# Designing a minibinder for a mixed nonpolar and charged surface

How can a small helical protein cover a tryptophan and its neighbouring backbone while also accommodating the charges around them? Nonpolar surfaces gain from being shielded from water, whereas buried charges generally need a partner. This site on UPF0102 protein F4X08_15115, from the FCB group, poses both problems.

Target sequence: MAPIPGTHPEDNMTASKQILGSRGESIAEAFLRRKGHAVLARNYRDPVSRCEIDLITRDGDELVFVEVKAGTGRRFGDPHSWVDARKQRHIARAARRFLQERRWHETPCRFDVIGIDLSRNPPGVTHLEHAFWSAV

Starting binder, 73 residues: DLEKIIEDILKAFAKENGVEEDKELYKELKESGKKIIKAIKEAKKNGEDPEKFLPQVVRYLKRLRKKILEKRQ

Predicted complex (target, then binder):
């Protein structure tokens, strides 16, 4: 369960951030399962570009690529800005690889974001369906 | 012209579902429209197939209509 410590500078300050991120992903997964999603992959990484997707699920016949944003309190800003353009391109690239590996060239898909506010009890969950758009 | 078609679809959806009378819903639909149009323009620039957005828009609107109807019960 624990994320592998890396060589990135954030590792020295990241133990609690890794715990928050991992807890947030678990909460998001449980939330999506309650909504009827089937979880297909966790922490998928495109082996070529190294771009990552936090959760990949199936909602009926639709594939859902999910970014999870977890934190406490005031770090959550405007939901429309939760995934910047660079991150959107990275997620889309990984999604294209995932689809290519499975030859799912015509599978309907969408990109969602889930915000998890860990400062609340129970944690606050915001699910933004169709958070951004890409031709994958 | 795909952008025009999508703009017309969103406008028709807003009228059919009374979206223009719900300020929060109207703002959200307009924001989604901007994102969709921007994504289409980017896809064309990158040599990607912009028609892939049509099924995505249809699914989005179907889901949104379901939410609107559930809210009004």
């Amino acid at each position: 369960m624990a994320p592998i410590p890396g060589t990135h500078p954030e590792d020295n300050m990241t133990a609690s951030k890794q715990i928050l991120g991992s807890r947030g992903e678990s909460i998001a997964e449980a939330f999506l399962r309650r909504k009827g999603h089937a979880v297909l992959a966790r922490n998928y990484r495109d082996p070529v570009s190294r771009c990552e997707i936090d959760l990949i699920t199936r909602d009926g016949d639709e594939l859902v690529f999910v970014e999870v944003k977890a934190g406490t309190g005031r770090r959550f800003g405007d939901p429309h800005s939760w995934v910047d353009a660079r991150k959107q391109r990275h997620i889309a690239r990984a999604a294209r690889r995932f689809l290519q590996e499975r030859r799912w060239h015509e599978t309907p898909c969408r990109f969602d974001v889930i915000g998890i506010d860990l400062s609340r009890n129970p944690p606050g969950v915001t699910h933004l369906e169709h958070a951004f758009w890409s031709a994958v | 012209d795909l952008e025009k078609i999508i703009e017309d679809i969103l406008k028709a959806f807003a009228k059919e579902n009374g979206v223009e009378e719900d300020k929060e819903l109207y703002k959200e639909l307009k924001e989604s429209g901007k994102k969709i149009i921007k994504a289409i323009k980017e896809a064309k620039k990158n040599g990607e197939d912009p028609e892939k957005f049509l099924p995505q828009v249809v699914r989005y609107l179907k889901r949104l209509r379901k939410k609107i109807l559930e809210k009004r019960q």

All structures and outcomes here are computed rather than measured, with each effect judged by comparing modelled interfaces.

The binder meets the target through its second and third helices and the loop between them. Every substitution is in the binder, and each variant is built on and compared with the running best, initially the starting design.

## Helix 3 and the target's acidic patch

Is the binder worse than the running best after K52→D and K67→M?

Prediction: Yes, it binds far worse. In helix 3, K52 rests against target A135 and hydrogen-bonds to the backbone of V136, while binder K67 forms a salt bridge with target E129. Neither replacement keeps a steady contact, although binder E48 now reaches target A135. Aspartate may be too short, and methionine cannot pair with a carboxylate, so either could contribute to the loss.

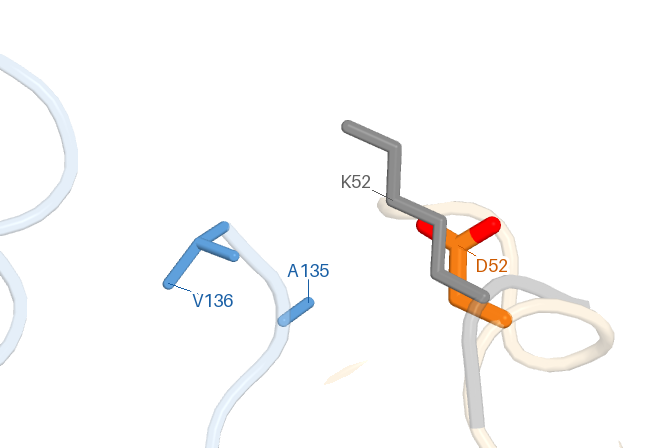
K52→D beside target A135 and V136, with the old side chain gray, the new one orange and target residues blue. The close-ups each come from a single predicted structure, whose polar contacts are dashed; only those that persist from model to model count as bonds in the text.

Tighter or looser binding after R59→M and Y60→F?

Prediction: Looser. Methionine lies against target E62 and P108 but gives up the arginine's salt bridge to D61. Phenylalanine keeps the tyrosine's contacts with target H130 and W133. Elsewhere, binder E31 leaves target H80 and binder K67 loses its bridge to target E129, so the cost may be spread across the interface.

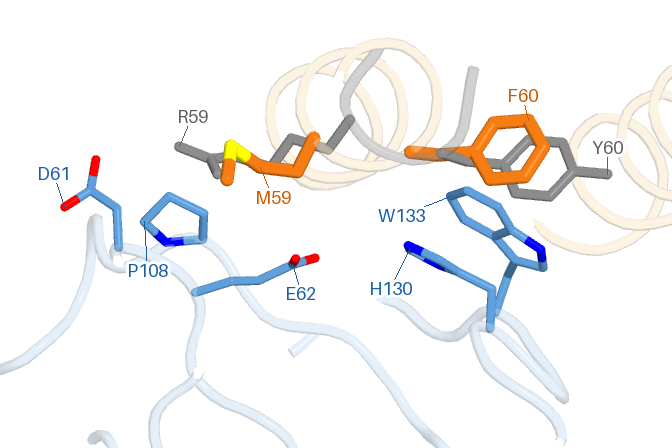
R59→M and Y60→F with target D61, E62, P108, H130 and W133.

What do K52→Y and R59→I do to binding?

Prediction: They impair it. Tyrosine contacts target A135 and V136 without the lysine's hydrogen bond, and isoleucine contacts target E62 and P108 without the bridge to D61. Binder Q56 also loses its hydrogen bond to the backbone of target S134. The new packing apparently fails to repay these polar losses, and the starting design remains the running best.

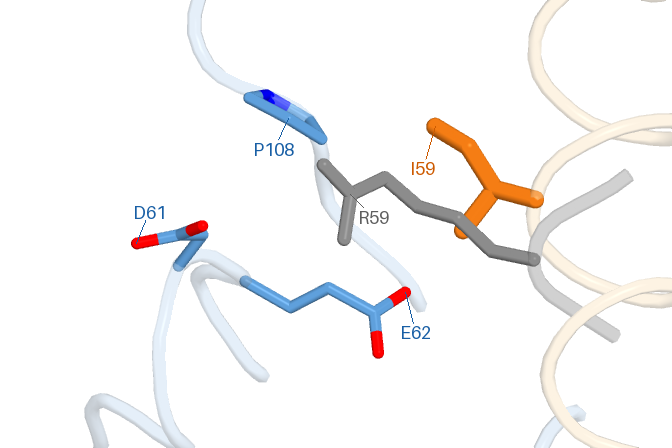
R59→I near target D61, E62 and P108.

## The surface around target W133

Does the binder fall behind the running best after K35→R and F53→M?

Prediction: No, it binds better. In helix 2, K35 hydrogen-bonds to the backbone of target A131. Arginine instead lies against target H80 and hydrogen-bonds to it, a combination that suits its flat guanidinium group. In helix 3, methionine keeps the phenylalanine's contacts with target W133, S134 and A135. The gain comes even though binder E31 leaves target H80 and binder K52 loses its backbone hydrogen bond. Neither substitution can be credited alone, and both enter the running best.

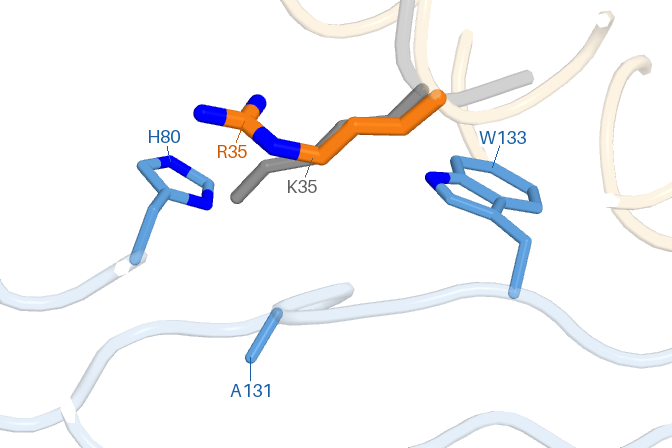
K35→R with target H80, A131 and W133.

Is binding tighter or looser with A39→W and D49→I?

Prediction: Much looser. Binder A39, in helix 2, sits against target W133, whereas binder D49, in the loop, only grazes target A135. The variant has no reliable placement on the target, so its contacts cannot be read. Plausibly, a tryptophan does not fit where a methyl group sits.

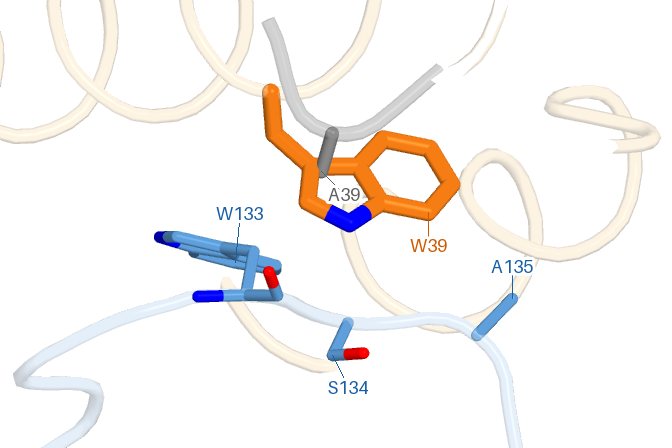
A39→W beside target W133, S134 and A135.

How do A43→P and Y60→A affect binding?

Prediction: They weaken it. Alanine removes the ring that meets target H130 and W133, and proline loses the faint contact that binder A43 makes with target A135. The binder also adopts a different pose. Lost aromatic packing could be responsible, as could proline's tendency to disrupt a helix.

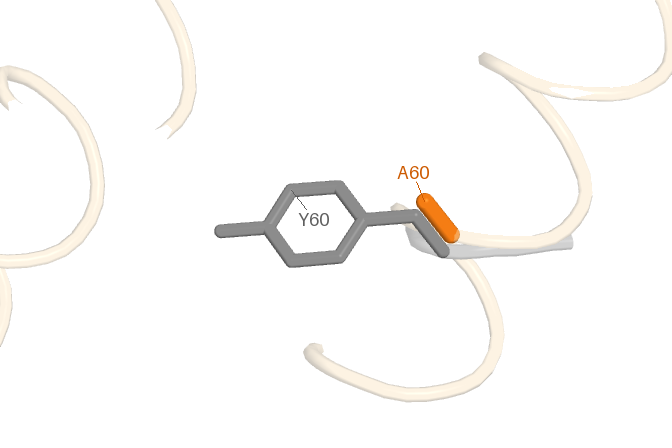
Y60→A, with the old binder laid onto the new pose.

Do E42→Y and M53→L make a worse binder than the running best?

Prediction: No, they improve binding. Binder E42, in helix 2, hardly reaches target R89, but tyrosine settles against it, as aromatic rings often do against arginine. Leucine preserves the contacts with target W133, S134 and A135, and binder K52 gains packing against target A135 and V136. Better packing is a likely explanation, though the substitutions' shares are unknown. Both carry forward, giving a running best with R35, Y42 and L53.

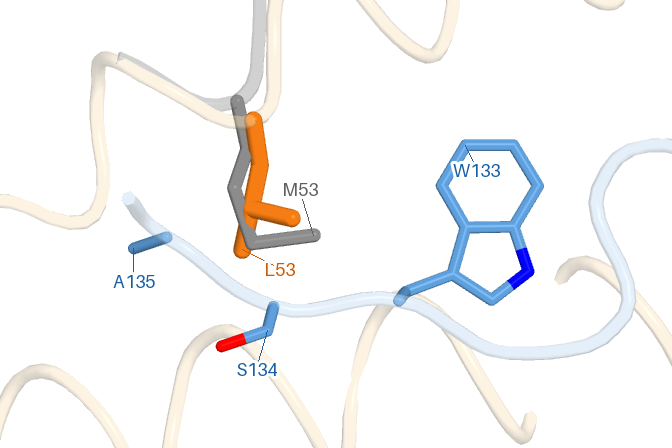
M53→L against target W133, S134 and A135.

## Polar contacts on either side of the tryptophan

Tighter or looser binding after L53→N and R63→D?

Prediction: Far looser. Binder R63, in helix 3, forms salt bridges with target D59, E62 and E129, so aspartate would bring negative charge to an acidic patch. Asparagine would put a polar amide where leucine covers target W133. Both changes look costly, but no dependable pose emerges to distinguish them.

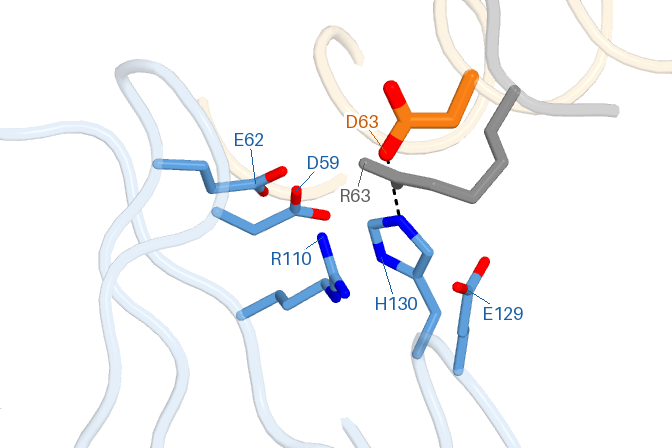
R63→D among target D59, E62, R110, E129 and H130.

What happens to binding with R63→K and K67→E?

Prediction: It stays about the same. Lysine keeps the bridges to target D59 and E129, loses the one to E62, and remains near the like-charged R110. Glutamate turns an attraction to target E129 into a meeting of like charges. This tolerance suggests that the binder's K67 bridge is dispensable, and hints that K52→D is the costlier partner of K67→M. Neither new substitution is kept.

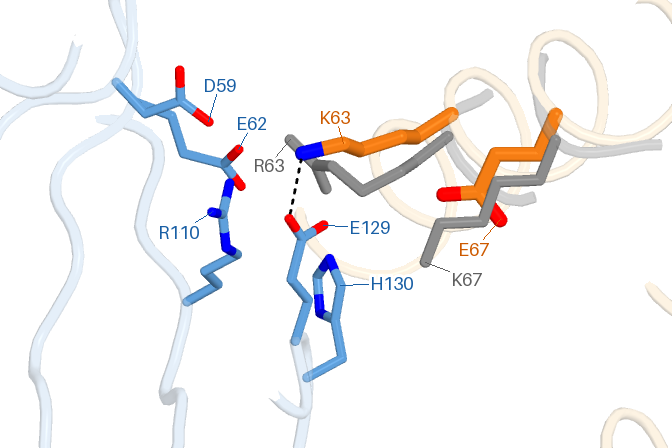
R63→K and K67→E with target D59, E62, R110, E129 and H130.

Is the binder worse than the running best with R35→I and Q56→A?

Prediction: Yes, it binds much worse. Binder R35 hydrogen-bonds to target H80, while binder Q56 touches target W133 and bonds to the backbone of S134. Neither new side chain can form hydrogen bonds, and both are shorter. These losses may be why the variant cannot be placed with confidence.

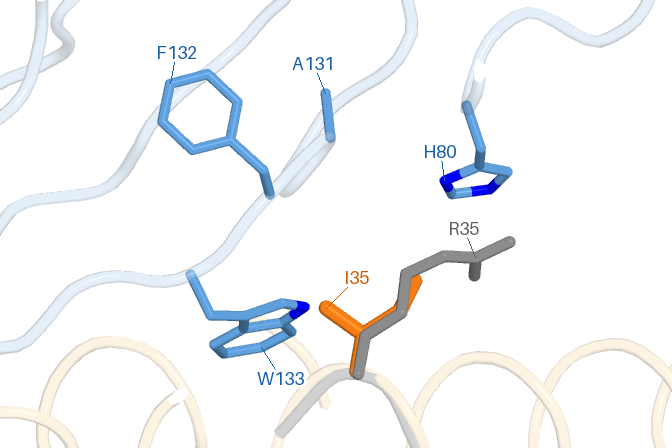
R35→I near target H80, A131, F132 and W133, with the variant laid onto the earlier design's pose.

Does binding tighten or loosen after Y42→Q and Y60→K?

Prediction: It loosens greatly. Glutamine fails to hold the contact with target R89. Lysine still reaches target H130 and W133, but a flexible, charged chain is probably a poor substitute for a ring there. Binder R63 also stops packing against target E129.

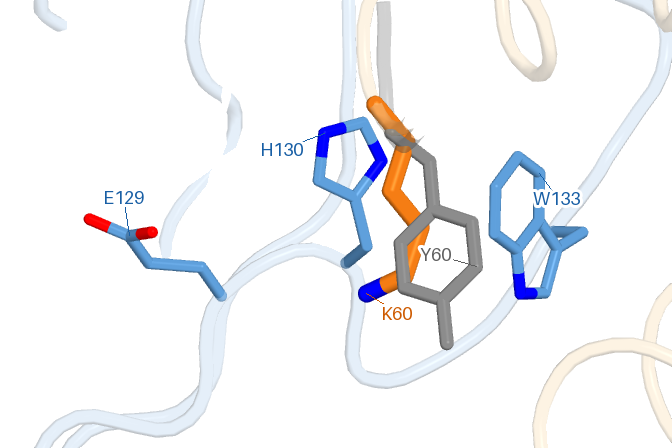
Y60→K beside target E129, H130 and W133.

What do A39→K and E48→I do to binding?

Prediction: They impair it severely. Lysine puts a long, charged chain where alanine meets target W133, and isoleucine removes the loop carboxylate that pairs with target R96. Crowding and a lost salt bridge are both reasonable inferences, although there is no trustworthy pose to confirm either.

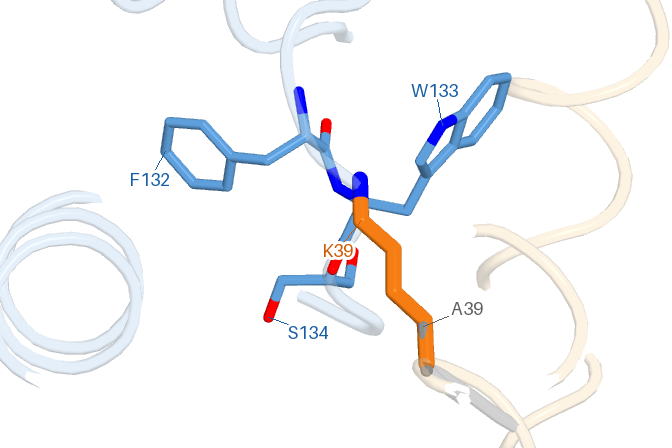
A39→K near target F132, W133 and S134, with the variant laid onto the earlier design's pose.

Do R35→M and E48→Q leave the binder worse than the running best?

Prediction: Yes, by a wide margin. Methionine lies against target W133 in place of the arginine's contacts with H80. Glutamine resembles glutamate in shape but lacks its charge, and only brushes target R96 and A135. Binder R63 also loses its packing against target E129. Extra contact with the tryptophan seems insufficient to replace what is given up.

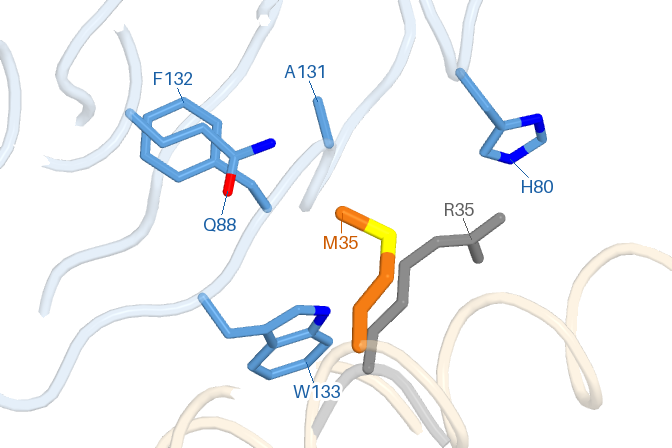
R35→M with target H80, Q88, A131, F132 and W133.

## The target's C-terminal stretch and R89

Tighter or looser binding with Y42→R and L53→N?

Prediction: Much looser. Arginine would bring positive charge toward target R89, where tyrosine packs, and asparagine again removes a nonpolar partner for target W133, S134 and A135. As in the earlier variant containing L53→N, no convincing pose appears. That casts suspicion on asparagine without isolating it.

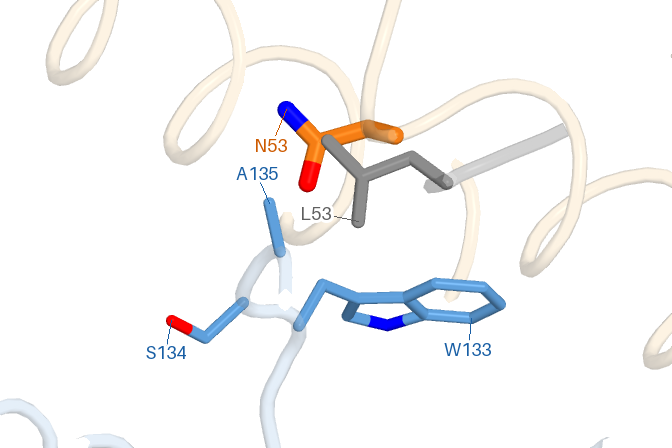
L53→N beside target W133, S134 and A135.

How does binding respond to Y42→E and L53→Y?

Prediction: It weakens sharply. Despite its complementary charge, glutamate makes no lasting contact with target R89. The new tyrosine meets target W133, S134 and A135 as leucine does, but binder A39 loses target W133 and binder K52 loses target V136. Since phenylalanine fits at binder position 53 in the starting design, the added hydroxyl may be more troublesome than the ring.

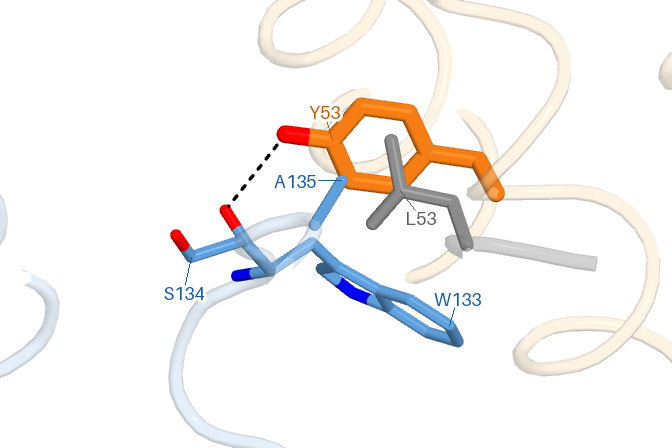
L53→Y against target W133, S134 and A135.

## From the acidic edge to the nonpolar centre

Is the binder worse than the running best after R59→L and R63→Y?

Prediction: No, it binds about equally well. The salt bridges of both arginines disappear, but leucine rests on target E62, P108 and C109, and tyrosine on target E129 and H130. Binder S32 and R35 gain contact with target W133, and binder Y42 hydrogen-bonds to target R89. Meanwhile, binder R35 loses its hydrogen bond to target H80, and binder Q56 leaves target W133. The gains appear to balance the losses, and the running best is unchanged.

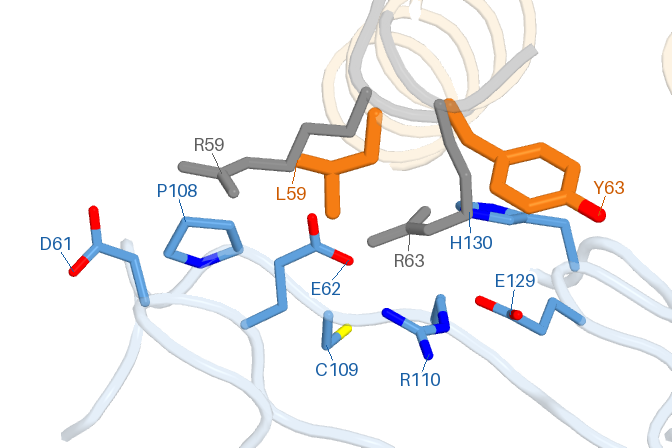
R59→L and R63→Y with target D61, E62, P108, C109, E129 and H130.

Is binding tighter or looser after Y42→F and K52→E?

Prediction: Far looser. Phenylalanine still lies against target R89. Glutamate keeps the contact with target A135 and exchanges packing on V136 for a backbone hydrogen bond, while binder R63 loses its packing against target E129. These modest changes do not explain so large a drop, although it echoes the earlier variant with an acid at binder position 52.

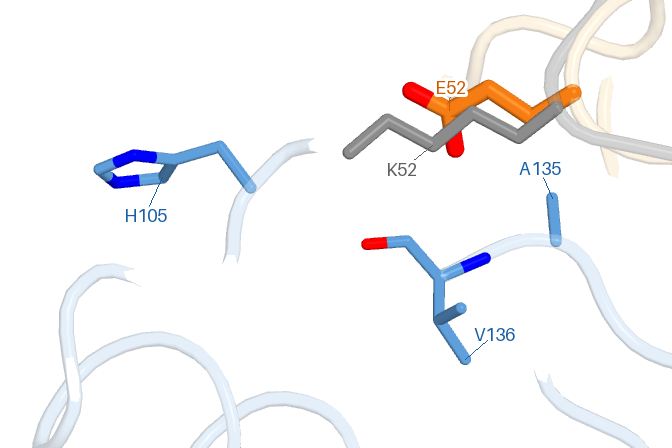
K52→E near target H105, A135 and V136.

What effect do A39→F and V57→I have on binding?

Prediction: They impair it greatly. Both add bulk near target W133, which the alanine contacts directly and the valine, in helix 3, only skims. The variant's placement is uncertain, as it is with tryptophan or lysine at binder position 39. The recurring result suggests that there is little room there.

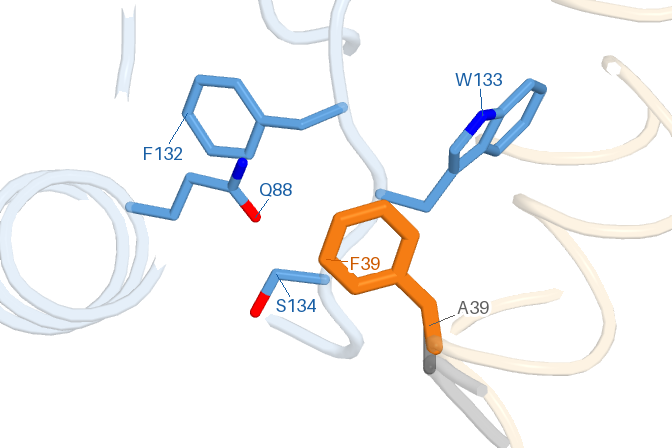
A39→F near target Q88, F132, W133 and S134, with the variant laid onto the earlier design's pose.

## The whole interface

The best design overall carries K35→R, E42→Y and F53→L, the last by way of methionine. It has a confidently modelled interface and is predicted to bind far better than the starting design.

Final binder: DLEKIIEDILKAFAKENGVEEDKELYKELKESGKRIIKAIKYAKKNGEDPEKLLPQVVRYLKRLRKKILEKRQ

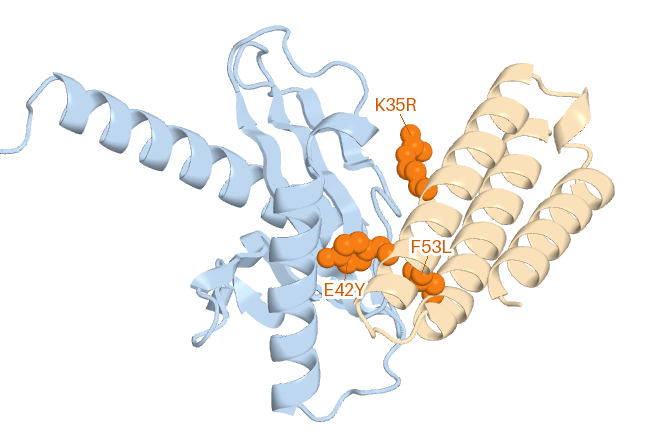
The final complex, with the target pale blue, the binder pale orange and side chains that differ from the start as orange spheres.

Because substitutions come in pairs, preferences at single positions are inferences. The predictions favor a close nonpolar fit around target W133, supplied by binder I36, a small A39, a hydrophobic L53 and an aromatic Y60, with Q56 hydrogen-bonding to the neighbouring target backbone.

Around that centre, they favor binder R35 against target H80, binder Y42 against target R89, an acidic binder E48 opposite target R96, and binder K52 beside target A135 and V136. The acidic edge appears more permissive: binder positions 59 and 63 can offer either salt bridges or, as a leucine and tyrosine pair, packing, and position 67 need not be positive.

The predictions argue against bulk at binder position 39, asparagine or tyrosine at 53, acids at 52 and possibly 63, nonpolar replacements at 35, losing the charge at 48 or the ring at 60, and proline within helix 2.